The target is a DUF1858 domain-containing protein from Bacillota.

Target sequence: MTVTKQSVIGDVLDYNVDTAEFFFAIGMHCLGCPASRGETIEEACAVHGTDADELVAKINEFLAAKAAGKN

Starting nanobody, numbered sequentially along the chain: DVQLQESGGGSVQAGGSLTLSCTASGLIDSFNVMGWYRQAPGKERELIATIFRYIPPIYKDSVQGRFIITRDNTGDNTKSTVTLQMNRLKPEDTAVYYCNTVNLIGGPETWGQGTRVTVSS

Folding the sequences together gives this model.
């Protein structure tokens, strides 16, 4: 999976739950809530005052490492 | 169930150091993050440090560069010890310090009983 700013957080978590740390780090402390799961990355970053492009880059780097067997 | 045991609180002069410890047992998976909060009298509890598995720790600006959070990586995933090294302490750091763990995907939070830190001027 390649994540974009338009990706829905719930879908990203369902793909790989270890991505939860990245969302928690920007200030999302209730990732199981329907409201949080339904937000796009861009929407969540706007709410928390964080850089969506930077977050997307970090998540994709993490997912690429996981796919290559680097844990 | 996750169980938390805090220790290391006490009294110290301004400029001094203290080390807090929190031992968590019953951790089931890597979804749990651990952190330290503090609450001064009459104030809201505030998050001051969070330790993660995959990303670097995060600190509140008021403690950045003075406090260091670390985790014991002994390989037993059912038990973990998190340490908060507090350096260059100020009277403003006086509070009850709470260890916390939370399941990132909507699980309940678990809190320790708190350990008191008093910093004298």
């Amino acid at each position: 999976m390649t994540v974009t700013k338009q990706s829905v957080i719930g879908d990203v978590l369902d793909y790989n739950v270890d991505t939860a740390e990245f969302f928690f780090a920007i200030g999302m402390h209730c990732l199981g809530c329907p409201a949080s799961r339904g937000e796009t990355i861009e929407e969540a970053c706007a709410v928390h005052g964080t850089d969506a492009d930077e977050l997307v880059a970090k998540i994709n780097e993490f997912l690429a490492a996981k796919a290559a067997g680097k844990n | 169930d996750v169980q938390l045991q805090e220790s290391g609180g006490g009294s110290v002069q301004a400029g001094g150091s203290l080390t807090l410890s929190c031992t968590a047992s019953g951790l089931i998976d890597s979804f749990n993050v651990m952190g330290w909060y503090r609450q001064a009298p009459g104030k809201e509890r505030e998050l001051i440090a969070t330790i993660f598995r995959y990303i670097p720790p995060i600190y509140k600006d008021s403690v950045q560069g003075r406090f260091i959070i670390t985790r014991d990586n002994t390989g037993d995933n059912t038990k973990s010890t998190v340490t908060l090294q507090m350096n260059r302490l100020k009277p403003e750091d006086t509070a009850v310090y709470y260890c916390n763990t939370v399941n990132l995907i909507g699980g309940p939070e678990t809190w320790g009983q708190g350990t008191r830190v008093t910093v004298s001027s």

The structures and effects described here come from a computational model and have not been verified by experiment.

The first mutant, F52W in the nanobody's CDR2, is predicted to bind worse than its parent, the starting design. F52 lies against E21, F24 and A25 on a helix of the target, whereas with tryptophan the model cannot place the nanobody reliably. The larger indole is probably too much ring for the space, and the phenylalanine stays.

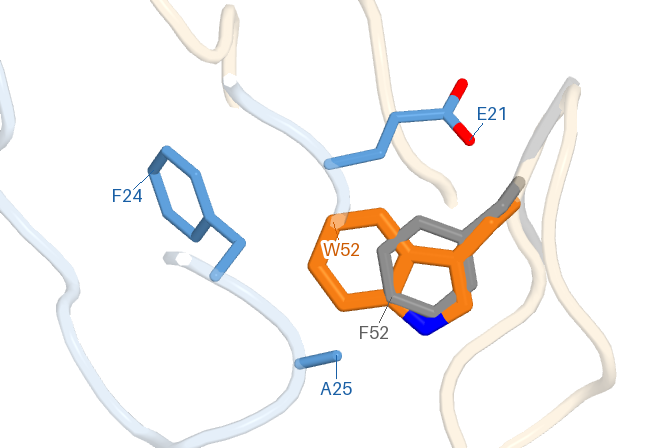
F52W beside target E21, F24 and A25, with the old side chain in gray, the new one in orange and the target's residues in blue. These views use one predicted model apiece and draw its polar contacts as dashes; the text counts only contacts that most of the models share.

I55L, also in CDR2, is predicted to be tolerated, with no real change in binding. Leucine reproduces what isoleucine does, resting on target E21 and F22 while its backbone hydrogen-bonds to E21. The site seems to accept either branching pattern in a hydrocarbon side chain of this size. With nothing gained, the parent keeps I55.

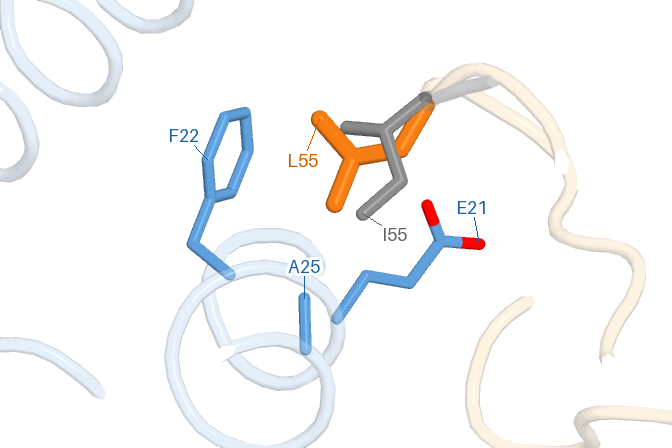
I55L with target E21, F22 and A25.

I55K is a much poorer predicted binder and is dropped. One might expect lysine to pair with target E21, but no convincing complex emerges. The isoleucine covers nonpolar surface on E21 and F22, and a flexible chain with a charged tip is probably a poor substitute there.

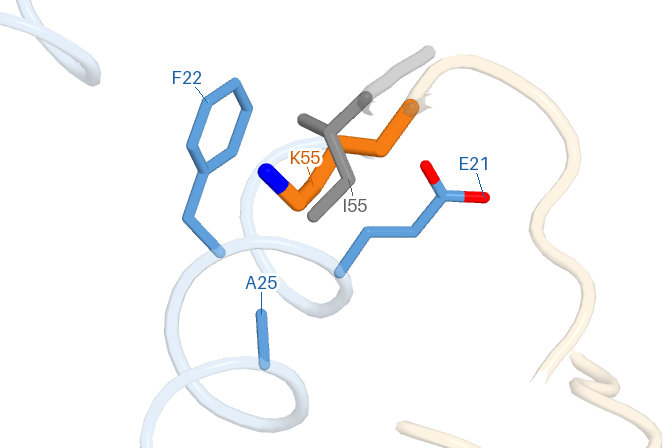
I55K with target E21, F22 and A25.

In CDR3, P108A is predicted to be advantageous. Neither proline nor alanine makes a lasting contact with the target, and the difference appears a few residues away. The backbone of nanobody L104 now hydrogen-bonds to that of target L31, and the backbone of I105 to those of target L31 and G32. Proline restricts the main chain, so removing it plausibly lets CDR3 settle against this target loop. This mutant becomes the parent.

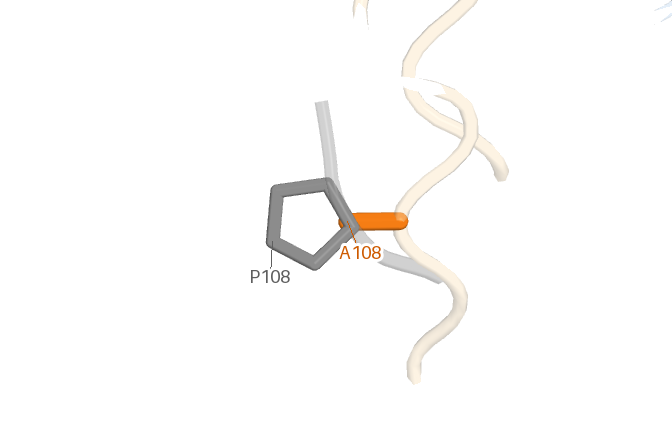
P108A, with no target residue close enough to be drawn.

The CDR2 mutant I58Y is predicted to bind more weakly. I58 sits on target A25, a contact the tyrosine fails to maintain, and over in CDR3, I105 loses its packing on target V17. A compact aliphatic group seems to suit the alanine better than a long aromatic one, which may shift the whole nanobody a little. I58 is retained.

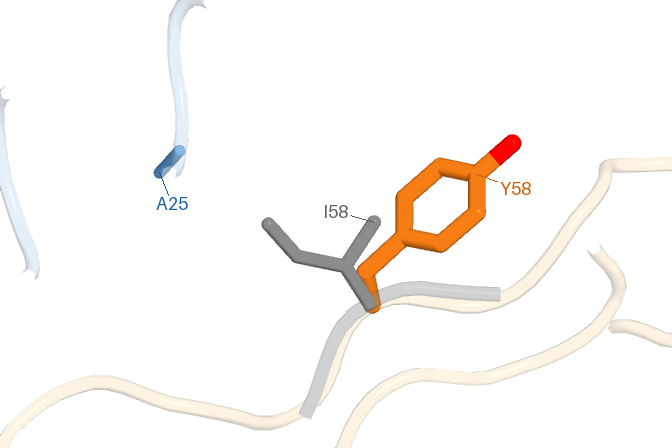
I58Y near target A25.

Tried on the parent carrying P108A, I55L again leaves predicted binding about where it was. The leucine keeps the packing on target E21 and F22 and the backbone hydrogen bond to E21. Nearby I58 loses touch with target A25, at no evident cost, so that contact alone may not account for the I58Y result. The parent is unchanged.

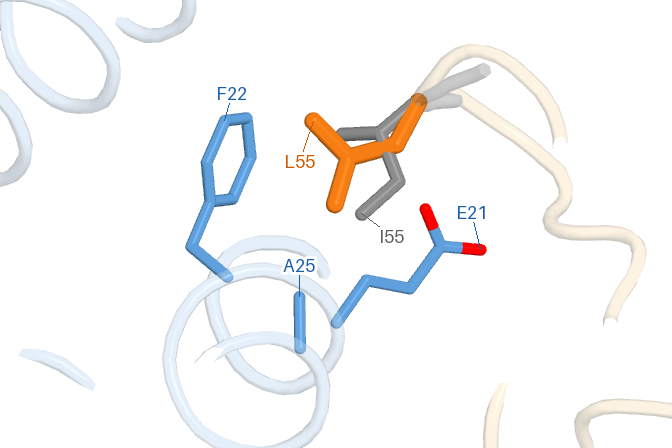
I55L in the P108A background, with target E21, F22 and A25.

L104Y, in CDR3, makes a poorer predicted binder and is not kept. The leucine fits against target A20, E21 and F24. Tyrosine holds on to A20, F24 and the backbone bond to target L31, but trades packing on E21 for packing on L31, and its neighbor I105 loses its own backbone bond to that residue. The rigid ring probably pushes CDR3 out of its best alignment with the target loop.

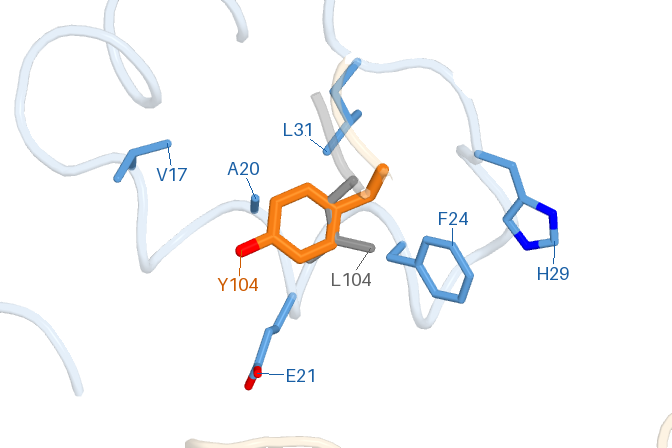
L104Y among target V17, A20, E21, F24, H29 and L31.

I55T is predicted to be severely damaging, so the isoleucine stays. The well-defined complex, with I55 on target E21 and F22, gives way to an uncertain placement. Threonine branches at the same carbon as isoleucine but is shorter and carries a hydroxyl. Taken with the leucine and lysine mutants, this suggests that nonpolar bulk matters more here than branching.

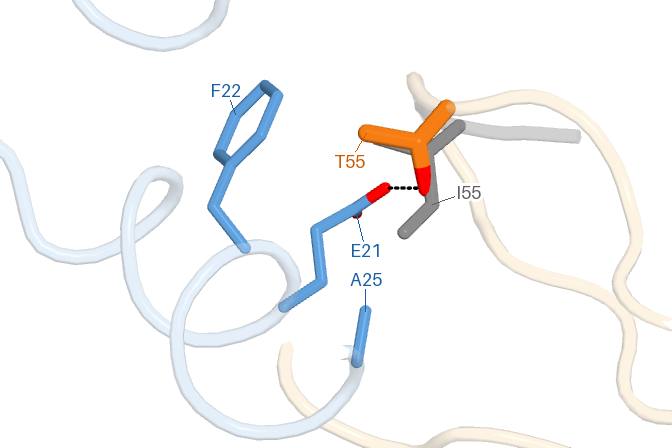
I55T with target E21, F22 and A25.

Next door, Y54R is predicted to bind far worse and is also discarded. Y54 packs against target D18, E21 and F62, hydrogen-bonds to D18, and bonds to E21 through its backbone. With arginine, the model finds no dependable binding arrangement. Although the acidic residues look inviting for a positive charge, the site apparently depends on a flat ring that can both pack and offer a hydroxyl.

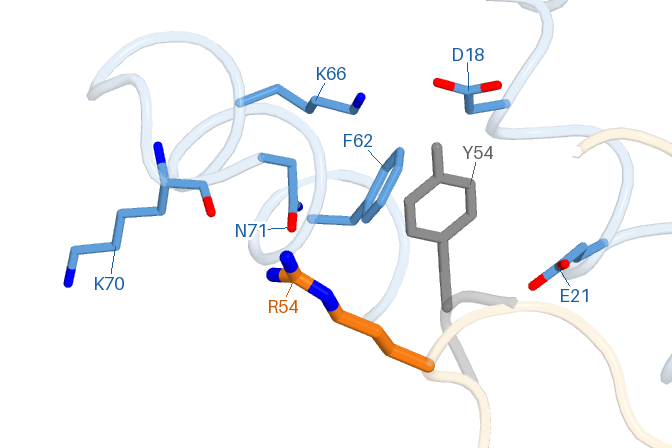
Y54R laid onto the parent's pose, with target D18, E21, F62 and K66 among the residues drawn.

In CDR1, V33I is predicted to be neutral. Both valine and isoleucine lean on target F24, and the added carbon finds no new partner. There appears to be room for a slightly larger aliphatic side chain but no reward for it, and the parent keeps valine.

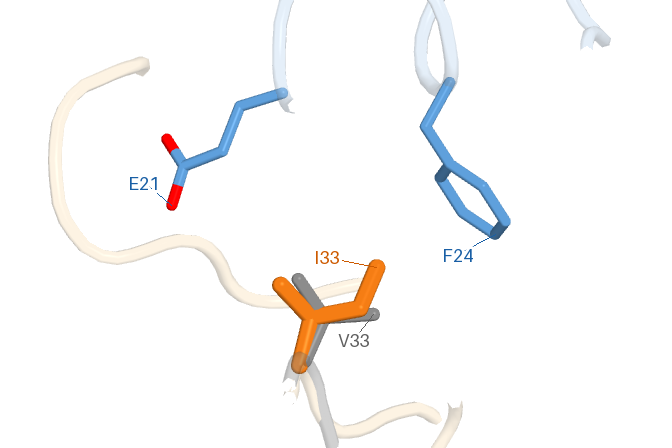
V33I beside target E21 and F24.

S30I, also in CDR1, is predicted to bind about as well as the parent and is not adopted. The serine hydrogen-bonds to target D18 in the starting design but only grazes it in the current parent. Isoleucine has no consistent contact at all, and I105 slips off target V17. The indifferent result suggests that position 30 contributes little to this interface.

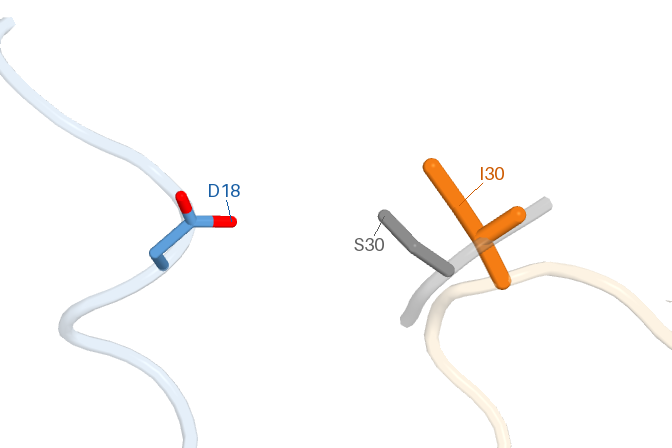
S30I near target D18.

Repeated in the P108A background, I55K is once more predicted to bind much more weakly. Where isoleucine holds target E21 and F22, lysine again leaves the model without a credible complex. The extra backbone bonding in CDR3 evidently cannot compensate for a charge at this hydrophobic spot, and the mutation is rejected.

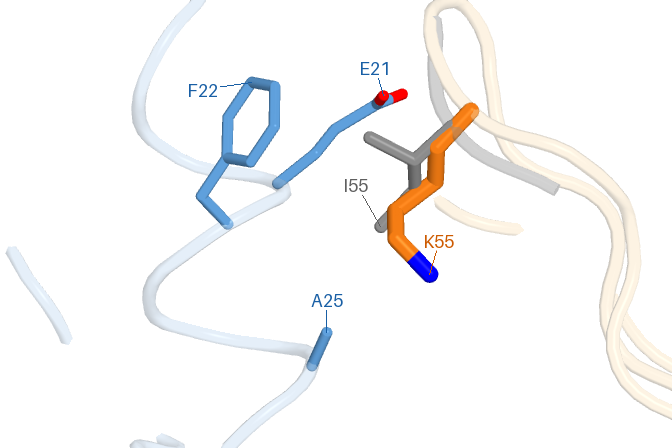
I55K in the P108A background, with target E21, F22 and A25.

The CDR3 mutation G106L is predicted to be tolerated without improving binding. Glycine only brushes target C30, and leucine, for all its added bulk, does no more. The side chain probably points mostly away from the target, where its hydrophobic surface is of little use. G106 remains.

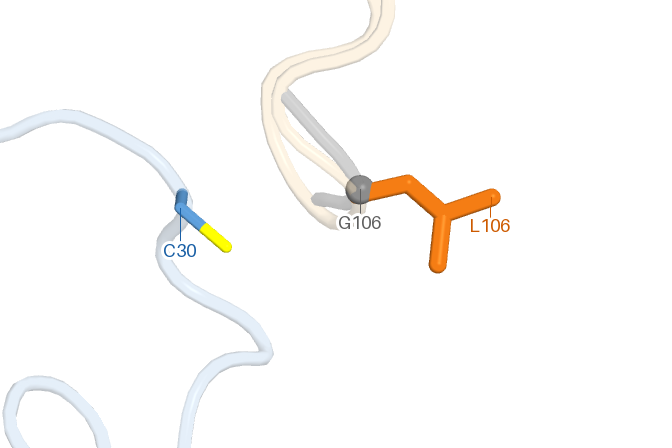
G106L near target C30.

One residue along, G107R is predicted to be damaging. The glycine's marginal contact with target C30 disappears, arginine finds no stable partner, and I105 loses its backbone hydrogen bond to target L31. Glycine can adopt backbone angles that are difficult for other residues, and CDR3 may need that freedom here to meet the target loop. The parent keeps G107.

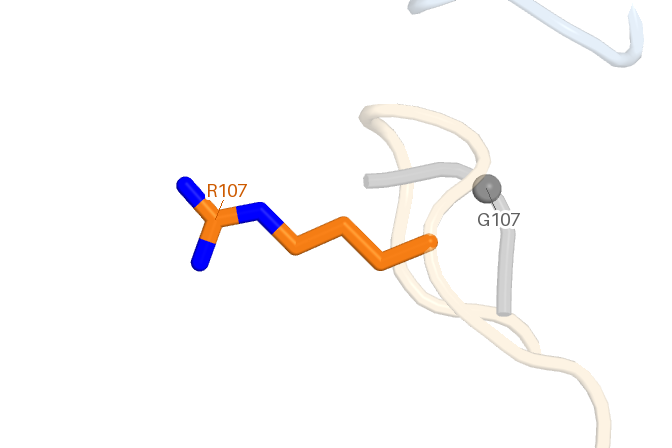
G107R, with the parent laid onto the mutant's pose and no target residue close enough to be drawn.

Back in CDR1, V33H is a poorer predicted binder and is set aside. Histidine still packs on target F24, as valine does, so the contacts do not explain the loss. Since isoleucine is tolerated, one possibility is that a polar ring is less comfortable beside this phenylalanine than an aliphatic group.

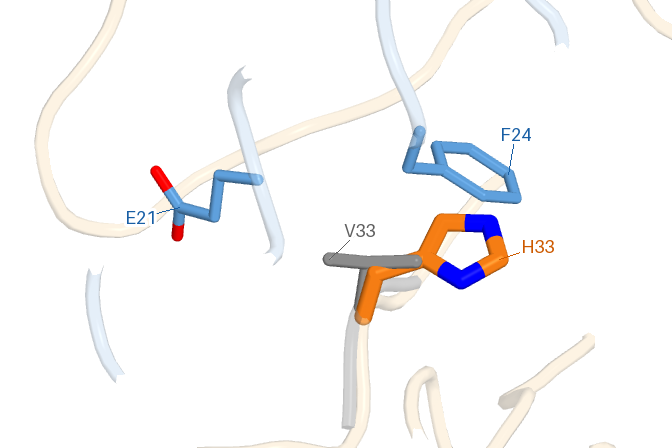
V33H beside target E21 and F24.

V102E, in CDR3, is predicted to bind more tightly. In the parent the valine makes only glancing contact with target F24. The longer glutamate packs against both F24 and target H29, and hydrogen-bonds to the histidine. It likely suits this boundary between helix and loop because its methylenes can lie on the aromatic ring while its carboxylate reaches a polar partner. The mutation joins P108A in the new parent.

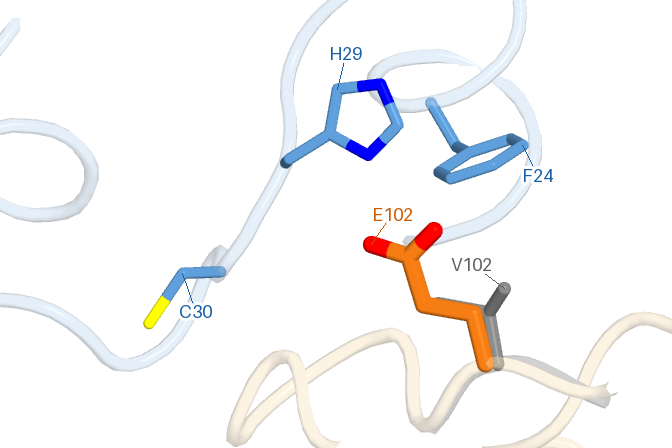
V102E with target F24, H29 and C30.

L104M is a better predicted binder than that parent and is carried forward. Methionine has the same partners as leucine, packing on target A20, E21 and F24 and keeping the backbone bond to target L31, so no new contact accounts for the gain. Its unbranched, flexible chain may simply fit the surface more closely, without the disturbance to CDR3 seen with tyrosine.

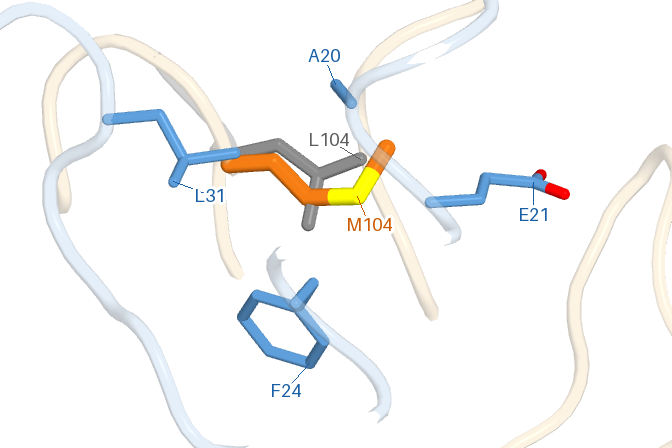
L104M among target A20, E21, F24 and L31.

The triple mutant S30D+I58Y+I105V, with one change in each CDR, is predicted to bind far worse. D30 lacks even the serine's faint contact with target D18, and Y58 again fails to hold target A25. V105 hardly reaches target V17, on which isoleucine packs, and the backbone bonds to target L31 and G32 are gone. I58Y is unfavorable alone, and shortening residue 105 plausibly adds to the harm, but the shares cannot be separated. None of these mutations is taken from this mutant.

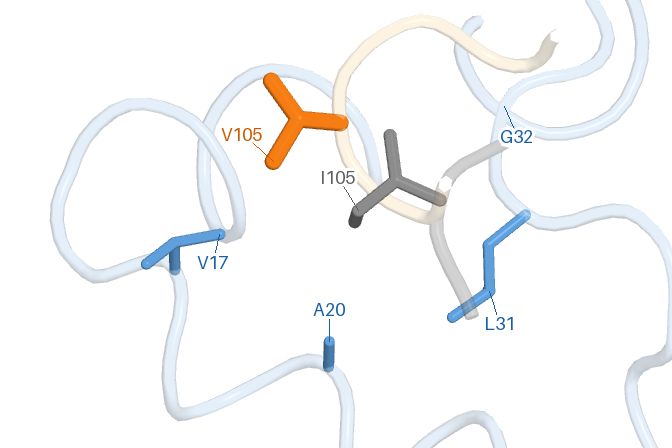
I105V from the triple mutant, with target V17, A20, L31 and G32.

S30D+F31L+F52Y, spanning CDR1 and CDR2, is predicted to bind better and becomes the parent. D30 again has no lasting contact. Nanobody F31 packs on target V17 in the starting design but has since drifted off it, and leucine restores that contact. Y52 keeps the phenylalanine's packing on target E21, F24 and A25, so the site accommodates an added hydroxyl, though apparently not tryptophan's second ring. The recovered V17 contact is a plausible source of the gain, but none of these mutations is tested alone, and the credit belongs to the set.

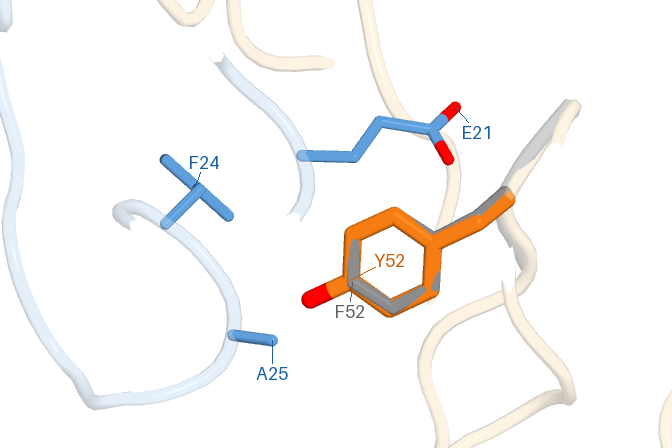
F52Y from the triple mutant, with target E21, F24 and A25.

The best design overall is therefore S30D+F31L+F52Y+V102E+L104M+P108A. It is predicted to bind far better than the starting nanobody, and its interface is modelled with confidence.

Final sequence: DVQLQESGGGSVQAGGSLTLSCTASGLIDDLNVMGWYRQAPGKERELIATIYRYIPPIYKDSVQGRFIITRDNTGDNTKSTVTLQMNRLKPEDTAVYYCNTENMIGGAETWGQGTRVTVSS

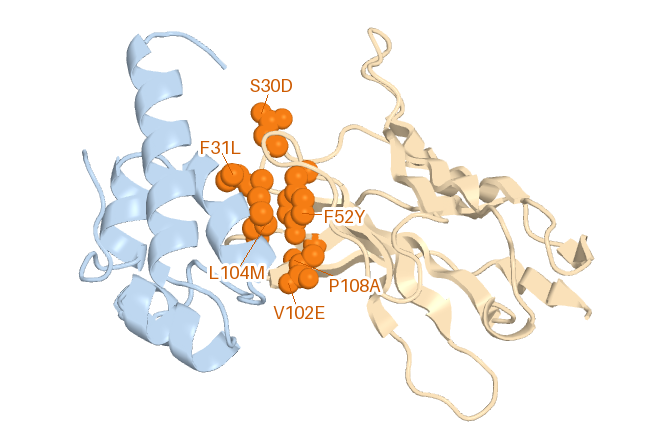
The whole final complex, with the target in pale blue, the nanobody in pale orange and the side chains that differ from the start as orange spheres.

The predictions favor a binder that covers the target's helical surface from V17 to A25 with well-fitted, mostly nonpolar side chains. In CDR2, that means a single aromatic ring at 52 over target E21, F24 and A25, and tyrosine at 54, which hydrogen-bonds to target D18 and reaches F62 and K66. Position 55 wants isoleucine or leucine against target F22, and isoleucine suits 58 beside target A25. Target E21 is held by packing and by hydrogen bonds from the backbone of nanobody residues 53 to 55. In CDR1, valine or isoleucine at 33 suits target F24, and the best design has leucine at 31 on target V17, while position 30 appears to matter little.

In CDR3, the model prefers glutamate at 102 to engage target F24 and H29, and methionine at 104 on target A20, E21 and F24. Isoleucine at 105 covers target V17, and the backbone of 104 and 105 pairs with the target loop at L31 and G32. Glycine at 107 and alanine in place of proline at 108 seem to support that pairing indirectly.

The changes to avoid, on these predictions, are positive charges at 54 or 55 despite the acidic target residues nearby, a small polar residue at 55, arginine at 107, and bulky or polar rings where a more compact nonpolar group already fits, as with tryptophan at 52, histidine at 33 and tyrosine at 58 or 104.